# Tuning a nanobody against an HTH HARE-type domain

The target is an HTH HARE-type domain-containing protein from Nitrososphaerota.

Target sequence: MKKSKNLKIVGVRMSDANDSIHGIVVRILKQSGKPMRVKDITEKVLKIKKIHSKTPMNSVVNKLQTSKHVIRIGHGLYSYKE

Starting nanobody, numbered sequentially along the chain: QVQLVESGGGLVQAGGSLRLSCAASGSLSNILHMGWYRQAPGKQRELVAVIIKKRRPWYADSVEGRSTISSDNAKNTVYLQLSSLKPEDTAVYYCNAGIESSSSGYDEKWYWGQGTQVTVSS

Structure prediction before any mutation:
């Protein structure tokens, strides 16, 4: 994965390093302050990062289900794990 | 082994209020969330409200603005206050908790209470 410079994208915070899908997902949940539906998480991820998949939502779900920084609180509903 | 015991259900007139309680006991190592589901006859169980550790509570749209979930951490008890009750709120309400037994982050188990009936008459 290429290291990105501080890229300016409208409505999105950037860093000095490329963020993985997992890292972006965790940051979105942490910053939201509330649980989010998979659809809404996926929409925000796609504003930041191109996902090379015909089913980008499944890529996001995979990271949500395998992250120790995320808890599932209902069907398709996830929260940051403090 | 964890036990969840609900109380506070019953028959209430439309427009009335109820307070449900859920007391947790047993091996309560790390409670990640506690909350309430409900299941009306012929419908799927749905999440109603949940308290999430160190985060804001969450409410289903159907009860937003007329419910409050709260906790008494000293008693490991969660409360759901329902007001402005409607006949469509009639359901069995189940307490649910997600509890983690280690710090690894991969061993959360979900526990369920027996349910308490709420019946809202018109």
């Amino acid at each position: 994965m290429k290291k990105s410079k501080n890229l300016k994208i409208v409505g999105v915070r950037m860093s000095d390093a490329n963020d993985s899908i997992h890292g972006i997902v965790v940051r979105i949940l942490k910053q939201s302050g509330k649980p989010m539906r998979v659809k809404d998480i996926t929409e925000k991820v796609l504003k930041i990062k191109k996902i090379h998949s015909k089913t980008p939502m499944n890529s996001v779900v995979n990271k949500l289900q395998t992250s120790k920084h995320v808890i599932r609180i209902g069907h398709g509903l996830y929260s940051y794990k403090e | 082994q964890v036990q969840l015991v609900e109380s506070g259900g019953g028959l209430v007139q439309a427009g009335g209020s109820l307070r449900l309680s859920c007391a947790a006991s047993g091996s309560l190592s790390n409670i990640l969330h506690m909350g309430w589901y409900r299941q009306a006859p012929g419908k799927q169980r749905e999440l109603v409200a949940v308290i999430i550790k160190k985060r804001r509570p969450w409410y289903a749209d159907s009860v937003e603005g007329r419910s409050t979930i709260s906790s008494d951490n000293a008693k490991n008890t969660v409360y759901l206050q329902l007001s402005s009750l409607k006949p469509e709120d009639t359901a069995v309400y189940y307490c649910n908790a997600g509890i983690e037994s280690s710090s690894s982050g991969y061993d959360e188990k979900w526990y369920w209470g027996q349910g308490t009936q709420v019946t809202v008459s018109s």

All structures and binding effects here are plausible computed predictions, not measurements.

## CDR3 and CDR1 beside the target's strand

Round 1. What does glutamine in place of the nanobody's Glu108, in CDR3, do?

Prediction: It is expected to help. Glutamate only grazes the target's Ile71, whereas glutamine rests against target Arg72 and hydrogen-bonds to the backbone of Val70 and Arg72. An amide can donate hydrogen bonds that a carboxylate cannot, which probably suits this exposed backbone. The binder's Trp110 also gains a bond there, though its Tyr37 loses one to target Ile73. Gln108 is carried forward.

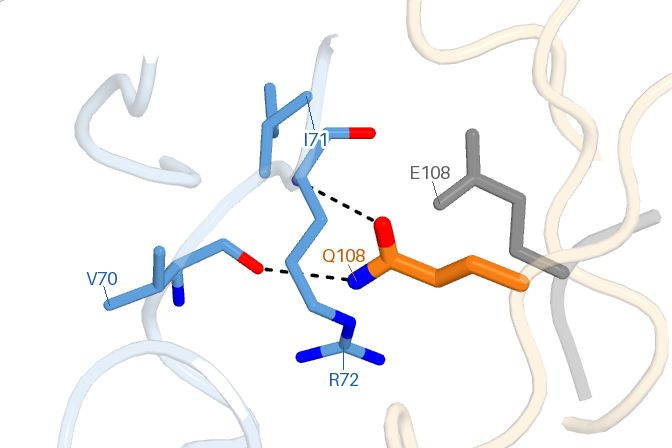
Glutamine in place of Glu108 near target Val70, Ile71 and Arg72, with the old side chain gray, the new one orange and target residues blue. Here and below, any dashes link polar atoms that lie close in one sampled model; the text goes by what most predictions agree on, which may be fewer bonds.

Round 2. How does glutamate in place of Leu32, in CDR1, fare?

Prediction: The variant is predicted to bind worse. Both side chains lie against the target's Ile71 and Lys81, but glutamate forms no salt bridge with the lysine. Its charge may be poorly tolerated beside the hydrophobic isoleucine, and the binder's Gln108 and Trp110 each give up a backbone bond. Leu32 stays.

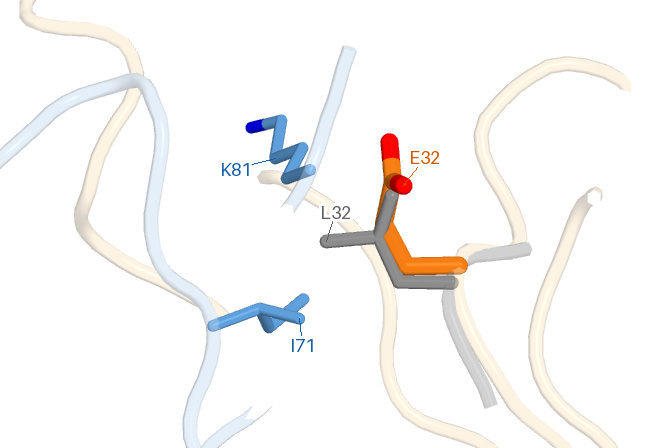
Glutamate in place of Leu32, with target Ile71 and Lys81.

Round 3. What follows from glutamine in place of His33, valine in place of Lys54 and phenylalanine in place of Gly105, spanning all three CDRs?

Prediction: A large loss is predicted. Beforehand, His33 touches the target's Ile73, Lys54 touches Glu82, and Gly105 skims Lys68 and Lys81. The variant cannot be placed reliably on the target, so there are no new contacts to explain the result. None of the mutations is kept.

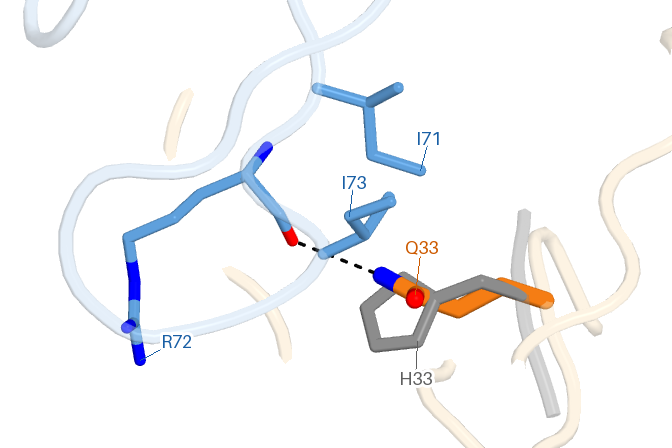
Glutamine in place of His33, with target Ile71, Arg72 and Ile73.

## Around CDR2

Round 4. What about phenylalanine in place of Leu32, asparagine in place of Arg55 in CDR2, and aspartate in place of Gly105?

Prediction: This combination is predicted to bind far worse and is dropped. Phenylalanine keeps leucine's partners, and aspartate is as peripheral as glycine. Arg55 bonds to the target's Lys30 backbone, lies against Gly33 and Tyr80, and pairs with Glu82; the shorter asparagine only bonds to Ser79, while binder Lys54 takes over the salt bridge. The blame cannot be assigned to one mutation.

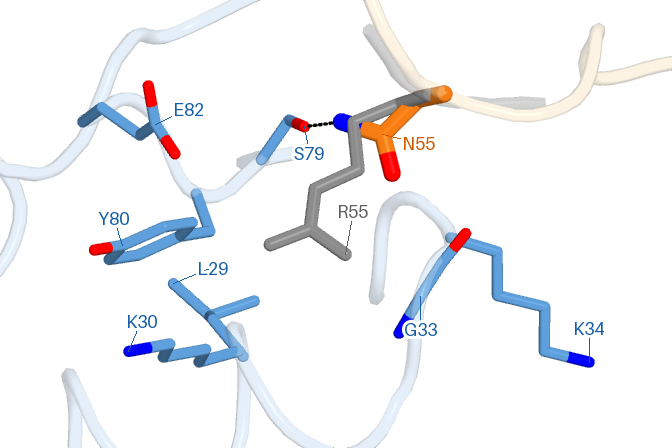
Asparagine in place of Arg55, with target Leu29, Lys30, Gly33, Ser79, Tyr80 and Glu82.

Round 5. And glutamine in place of Arg55, on its own?

Prediction: Little change is expected. Glutamine trades arginine's contacts, including the salt bridge, for hydrogen bonds to the target's Ser79 and the backbone of Tyr80. A long polar side chain apparently serves here without a charge. The best design so far retains Arg55.

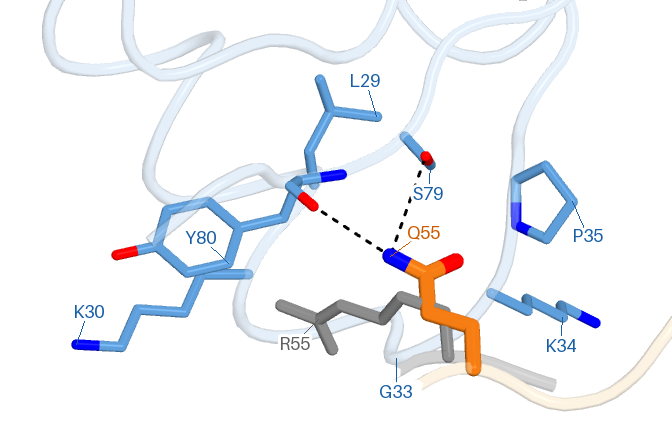
Glutamine in place of Arg55, with target Lys30, Gly33, Ser79 and Tyr80.

Round 6. What happens with glutamate in place of His33 and phenylalanine in place of Ile52, in CDR2?

Prediction: The pair is expected to hurt badly and is discarded. Both original residues touch the target's Ile73, and Ile52 also meets Pro35 and Ser79. No dependable binding arrangement emerges for the variant. A charge beside this hydrophobic patch, an oversized ring, or both could be responsible.

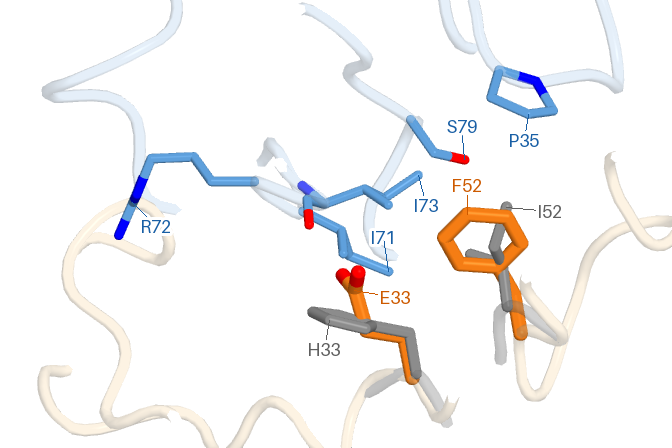
Phenylalanine in place of Ile52 and glutamate in place of His33, overlaid on the earlier pose, with target Pro35, Ile71, Arg72, Ile73 and Ser79.

## CDR3 near the target's lysines

Round 7. What is the effect of arginine in place of Glu100?

Prediction: The outcome is a predicted loss. Glutamate forms a salt bridge with the target's Lys81, while arginine puts a second positive charge there. Repulsion is a likely cause, and the binder's Gln108 and Trp110 also lose bonds to the target's Val70 and Arg72 backbone, respectively. Glu100 stays.

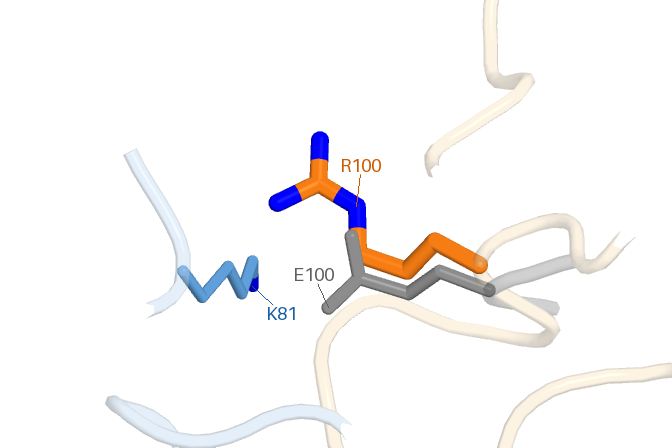
Arginine in place of Glu100, with target Lys81.

Round 8. How do aspartate in place of Gly105 and lysine in place of Gln108 fare?

Prediction: Together they are predicted to bind worse, so neither is kept. Neither new side chain holds a lasting contact. Glycine had little to lose, but Gln108's bonds to the target's Val70 and Arg72 vanish, as does binder Trp110's bond to Arg72. That loosened grip is a plausible cause, though the mutations are not tested separately.

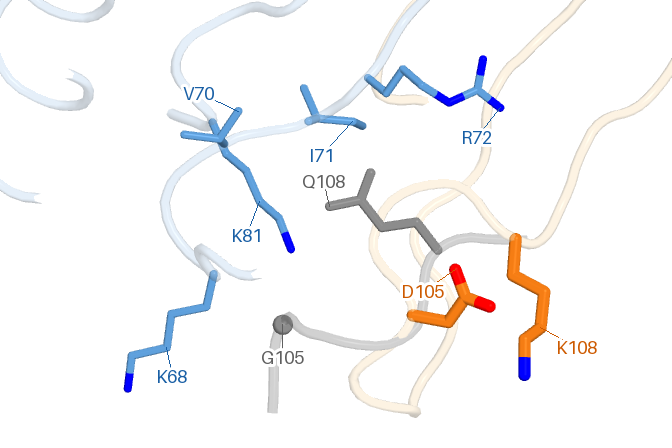
Lysine in place of Gln108 and aspartate in place of Gly105, with target Lys68, Val70, Ile71, Arg72 and Lys81.

## CDR2 beside the target's Gly33 to Pro35 loop

Round 9. What comes of valine in place of Ile52 and isoleucine in place of Arg56?

Prediction: The pair brings a predicted gain. The smaller valine keeps contact with the target's Ile73 but lets go of Pro35 and Ser79. Arg56 only brushes target Gly33 and Pro35, whereas isoleucine settles against Lys34. The binder's Trp58 also reaches target Arg37. CDR2 may sit more comfortably with less bulk and less positive charge, but the credit cannot be divided. Both mutations join the best design so far.

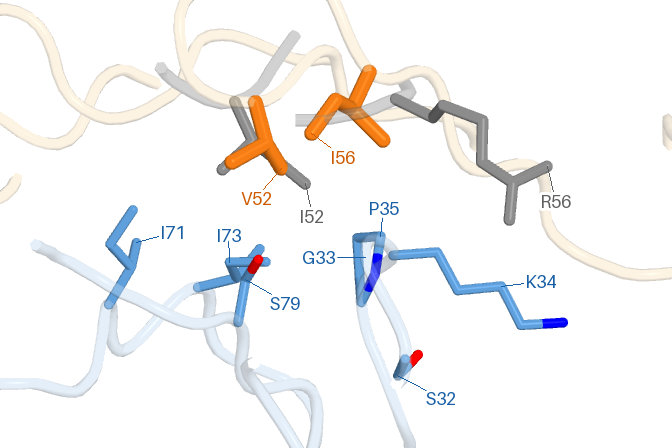
Valine in place of Ile52 and isoleucine in place of Arg56, with target Gly33, Lys34, Pro35, Ile73 and Ser79.

## Along the target's Val70 to Ile73 strand

Round 10. What do asparagine in place of His33, proline in place of Glu100 and proline in place of Gly105 do?

Prediction: Binding is predicted to stay about level. Asparagine keeps histidine's contact with the target's Ile73 and adds a bond to its backbone. Pro100 exchanges the Lys81 salt bridge for contact with target Ile71, while Pro105's backbone bonds to Lys81. Gains and losses seem to cancel, and the set is not adopted.

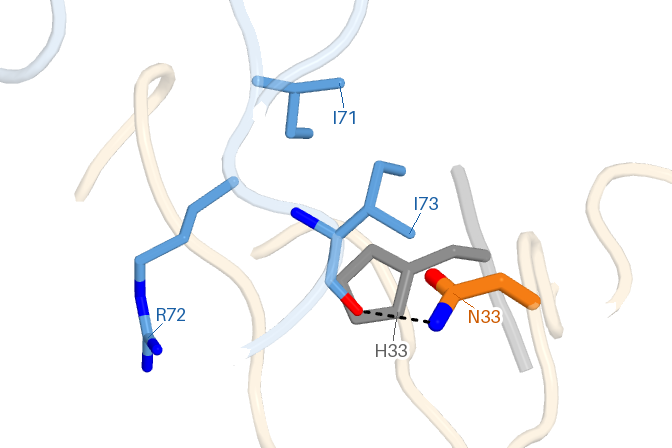
Asparagine in place of His33, with target Ile71, Arg72 and Ile73.

Round 11. How does arginine in place of Glu100 fare now that Val52 and Ile56 are present?

Prediction: It is expected to hurt greatly. Arginine bonds to the target's Val70 backbone, but again replaces the Lys81 salt bridge with like charges side by side. The binder's Gln108 loses its own bond to Val70, and Tyr106 its bond to Arg72. The new bond apparently cannot offset these costs, and Glu100 remains.

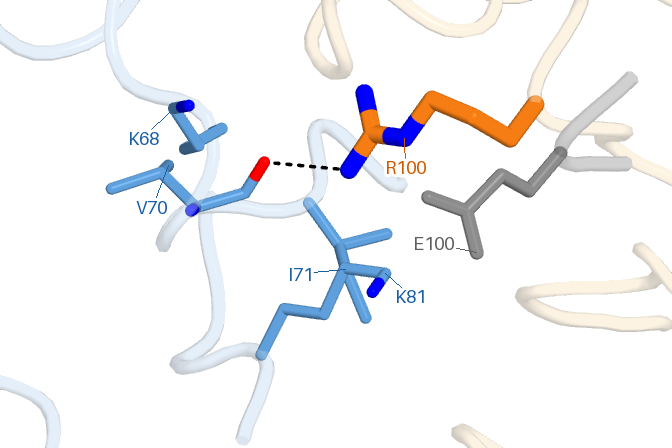
Arginine in place of Glu100, with target Lys68, Val70, Ile71 and Lys81.

Round 12. What about glutamine in place of Trp58 in CDR2, with phenylalanine in place of Tyr106 and tyrosine in place of Gln108 in CDR3?

Prediction: The variant is predicted to bind much worse and is set aside. It docks differently. Trp58 covers the target's Pro35, Arg37 and Leu77, but Gln58 lands on Ile71. Tyr108 leaves the Val70 and Arg72 backbone for Arg37 and Leu77, and Phe106 loses tyrosine's hold on Ser67, Lys68 and Arg72. Removing anchors in both loops may be what lets the nanobody shift.

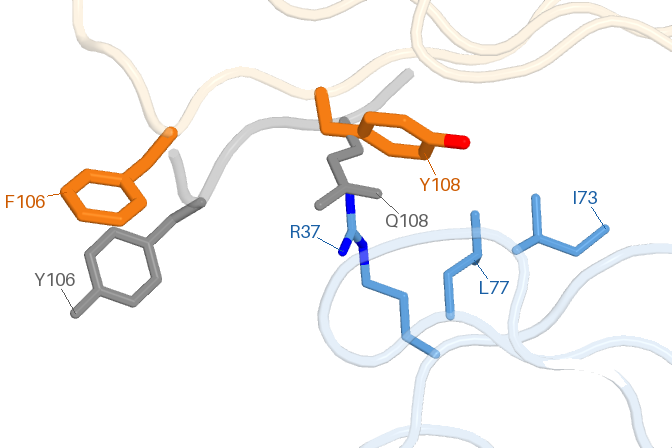
Tyrosine in place of Gln108 and phenylalanine in place of Tyr106, the old binder overlaid on the new pose, with target Arg37, Ile73 and Leu77.

Round 13. What does arginine in place of Asn96, at the base of CDR3, do?

Prediction: No real difference is expected. Asparagine scarcely reaches the target's Ile73, while the longer arginine bonds to its backbone. The cost of fixing a flexible, charged side chain may cancel that benefit. Asn96 stays.

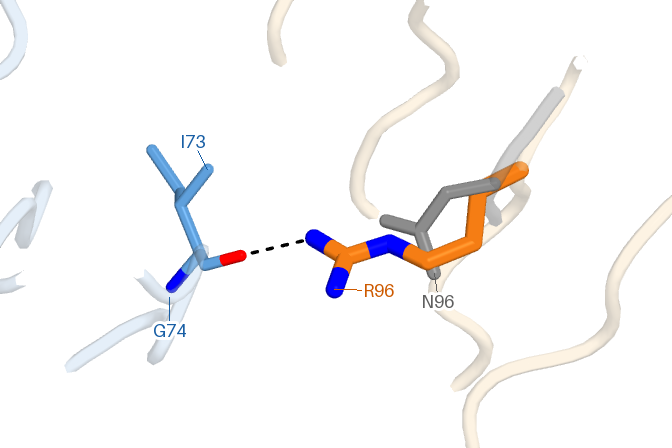
Arginine in place of Asn96, with target Ile73 and Gly74.

Round 14. What follows from isoleucine in place of Val52, proline in place of Glu100 and proline in place of Gly105?

Prediction: The result is a large predicted loss, and nothing is kept. Ile52 regains the target's Pro35, but binder Ile56 leaves Lys34. Pro100 gives up the Lys81 salt bridge and this time finds no replacement, while Pro105 stays peripheral. The same prolines are tolerated alongside Asn33 and Val52 in round 10, so their effect may depend on those positions.

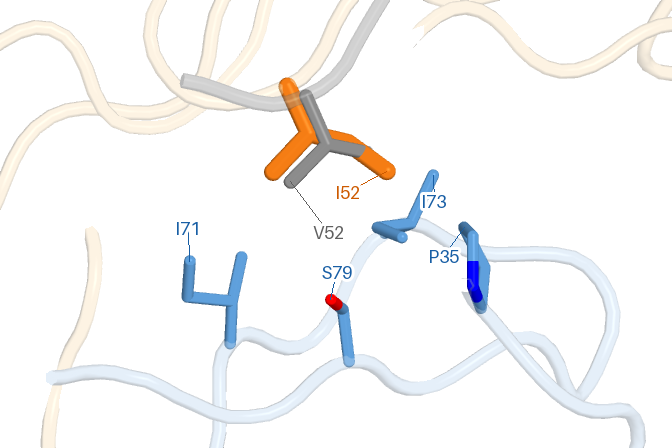
Isoleucine in place of Val52, with target Pro35, Ile71, Ile73 and Ser79.

## The CDR3 tip and its partner loops

Round 15. And proline in place of Gly105, alone?

Prediction: It is expected neither to help nor to hurt. Where glycine hardly touches the target, proline leans on Lys68 and bonds through its backbone to Lys81. These contacts seem to add little, and Gly105 stays.

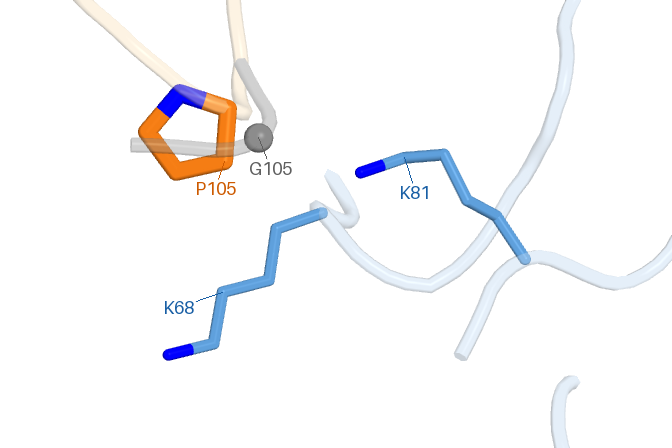
Proline in place of Gly105, with target Lys68 and Lys81.

Round 16. How do isoleucine in place of His33 and arginine in place of Tyr106 fare?

Prediction: Predicted binding is essentially unchanged. Isoleucine extends histidine's contact with the target's Ile73 to Ile71. Arginine loses tyrosine's contact with Ser67 but keeps Lys68 and the bond to Arg72. That bond comes from the binder's backbone, so it need not depend on the side chain. Neither mutation is adopted.

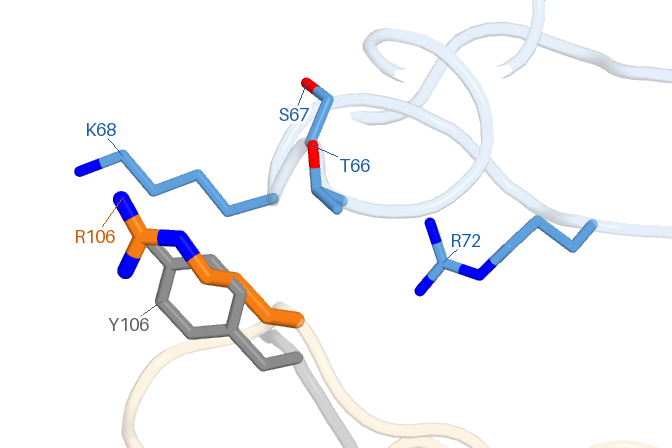
Arginine in place of Tyr106, with target Thr66, Ser67, Lys68 and Arg72.

Round 17. What comes of tyrosine in place of His33, leucine in place of Ile56 and alanine in place of Tyr106?

Prediction: This variant is predicted to bind better. Tyr33 covers the target's Ile71 as well as Ile73 and bonds to the Ile73 backbone, making use of both its ring and its polar character. Leu56 trades contact with target Lys34 for a backbone-to-backbone bond with Gly33. Ala106 gives up Ser67 and Lys68 but keeps the bond to Arg72. The binder's Arg45 also reaches target His75, and its Leu47 and Val50 meet Leu77. The three mutations share the credit and are all kept.

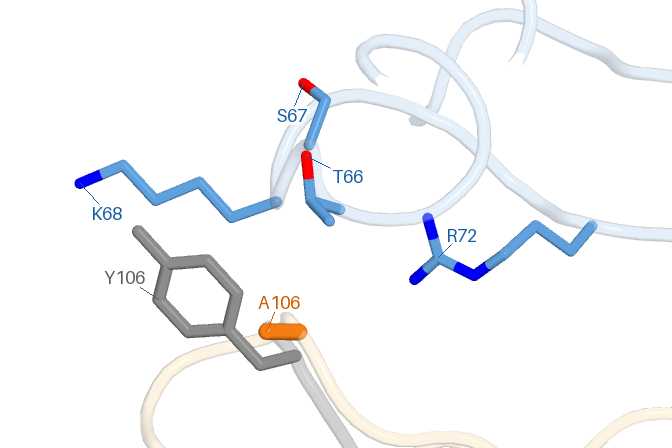
Alanine in place of Tyr106, with target Thr66, Ser67, Lys68 and Arg72.

## What the target wants

The best design overall carries Tyr33, Val52, Leu56, Ala106 and Gln108. It is predicted to bind far better than the starting nanobody, with a confidently modelled interface.

Final sequence: QVQLVESGGGLVQAGGSLRLSCAASGSLSNILYMGWYRQAPGKQRELVAVIVKKRLPWYADSVEGRSTISSDNAKNTVYLQLSSLKPEDTAVYYCNAGIESSSSGADQKWYWGQGTQVTVSS

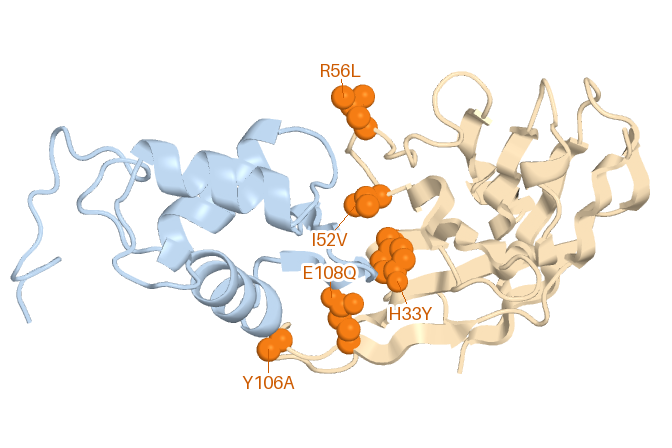
The final complex, with the target pale blue, the binder pale orange and the side chains that differ from the start as orange spheres.

The predictions favor a binder that hydrogen-bonds along the target's Arg72 and Ile73 backbone and covers the hydrophobic side chains nearby. Binder Tyr33, Tyr37, Gln108 and Trp110 supply those bonds, and a neutral amide is preferred to glutamate at 108. Leu32 and Tyr33 cover target Ile71, while Leu47, Val50 and Trp58 cover target Leu77. Binder Glu100 complements target Lys81.

In CDR2, the favored pairing is a small hydrophobic residue at 52 with an aliphatic one at 56, and position 55 accepts arginine or glutamine. In CDR3, positions 105 and 106 bond through their backbones, so small residues suffice.

The predictions argue against arginine at binder position 100 and glutamate at 32. Combinations with glutamate or glutamine at 33, phenylalanine at 52, or replacements for Trp58 or Gln108 also fare poorly, although those mutations are never isolated. An added contact alone does not guarantee a predicted gain.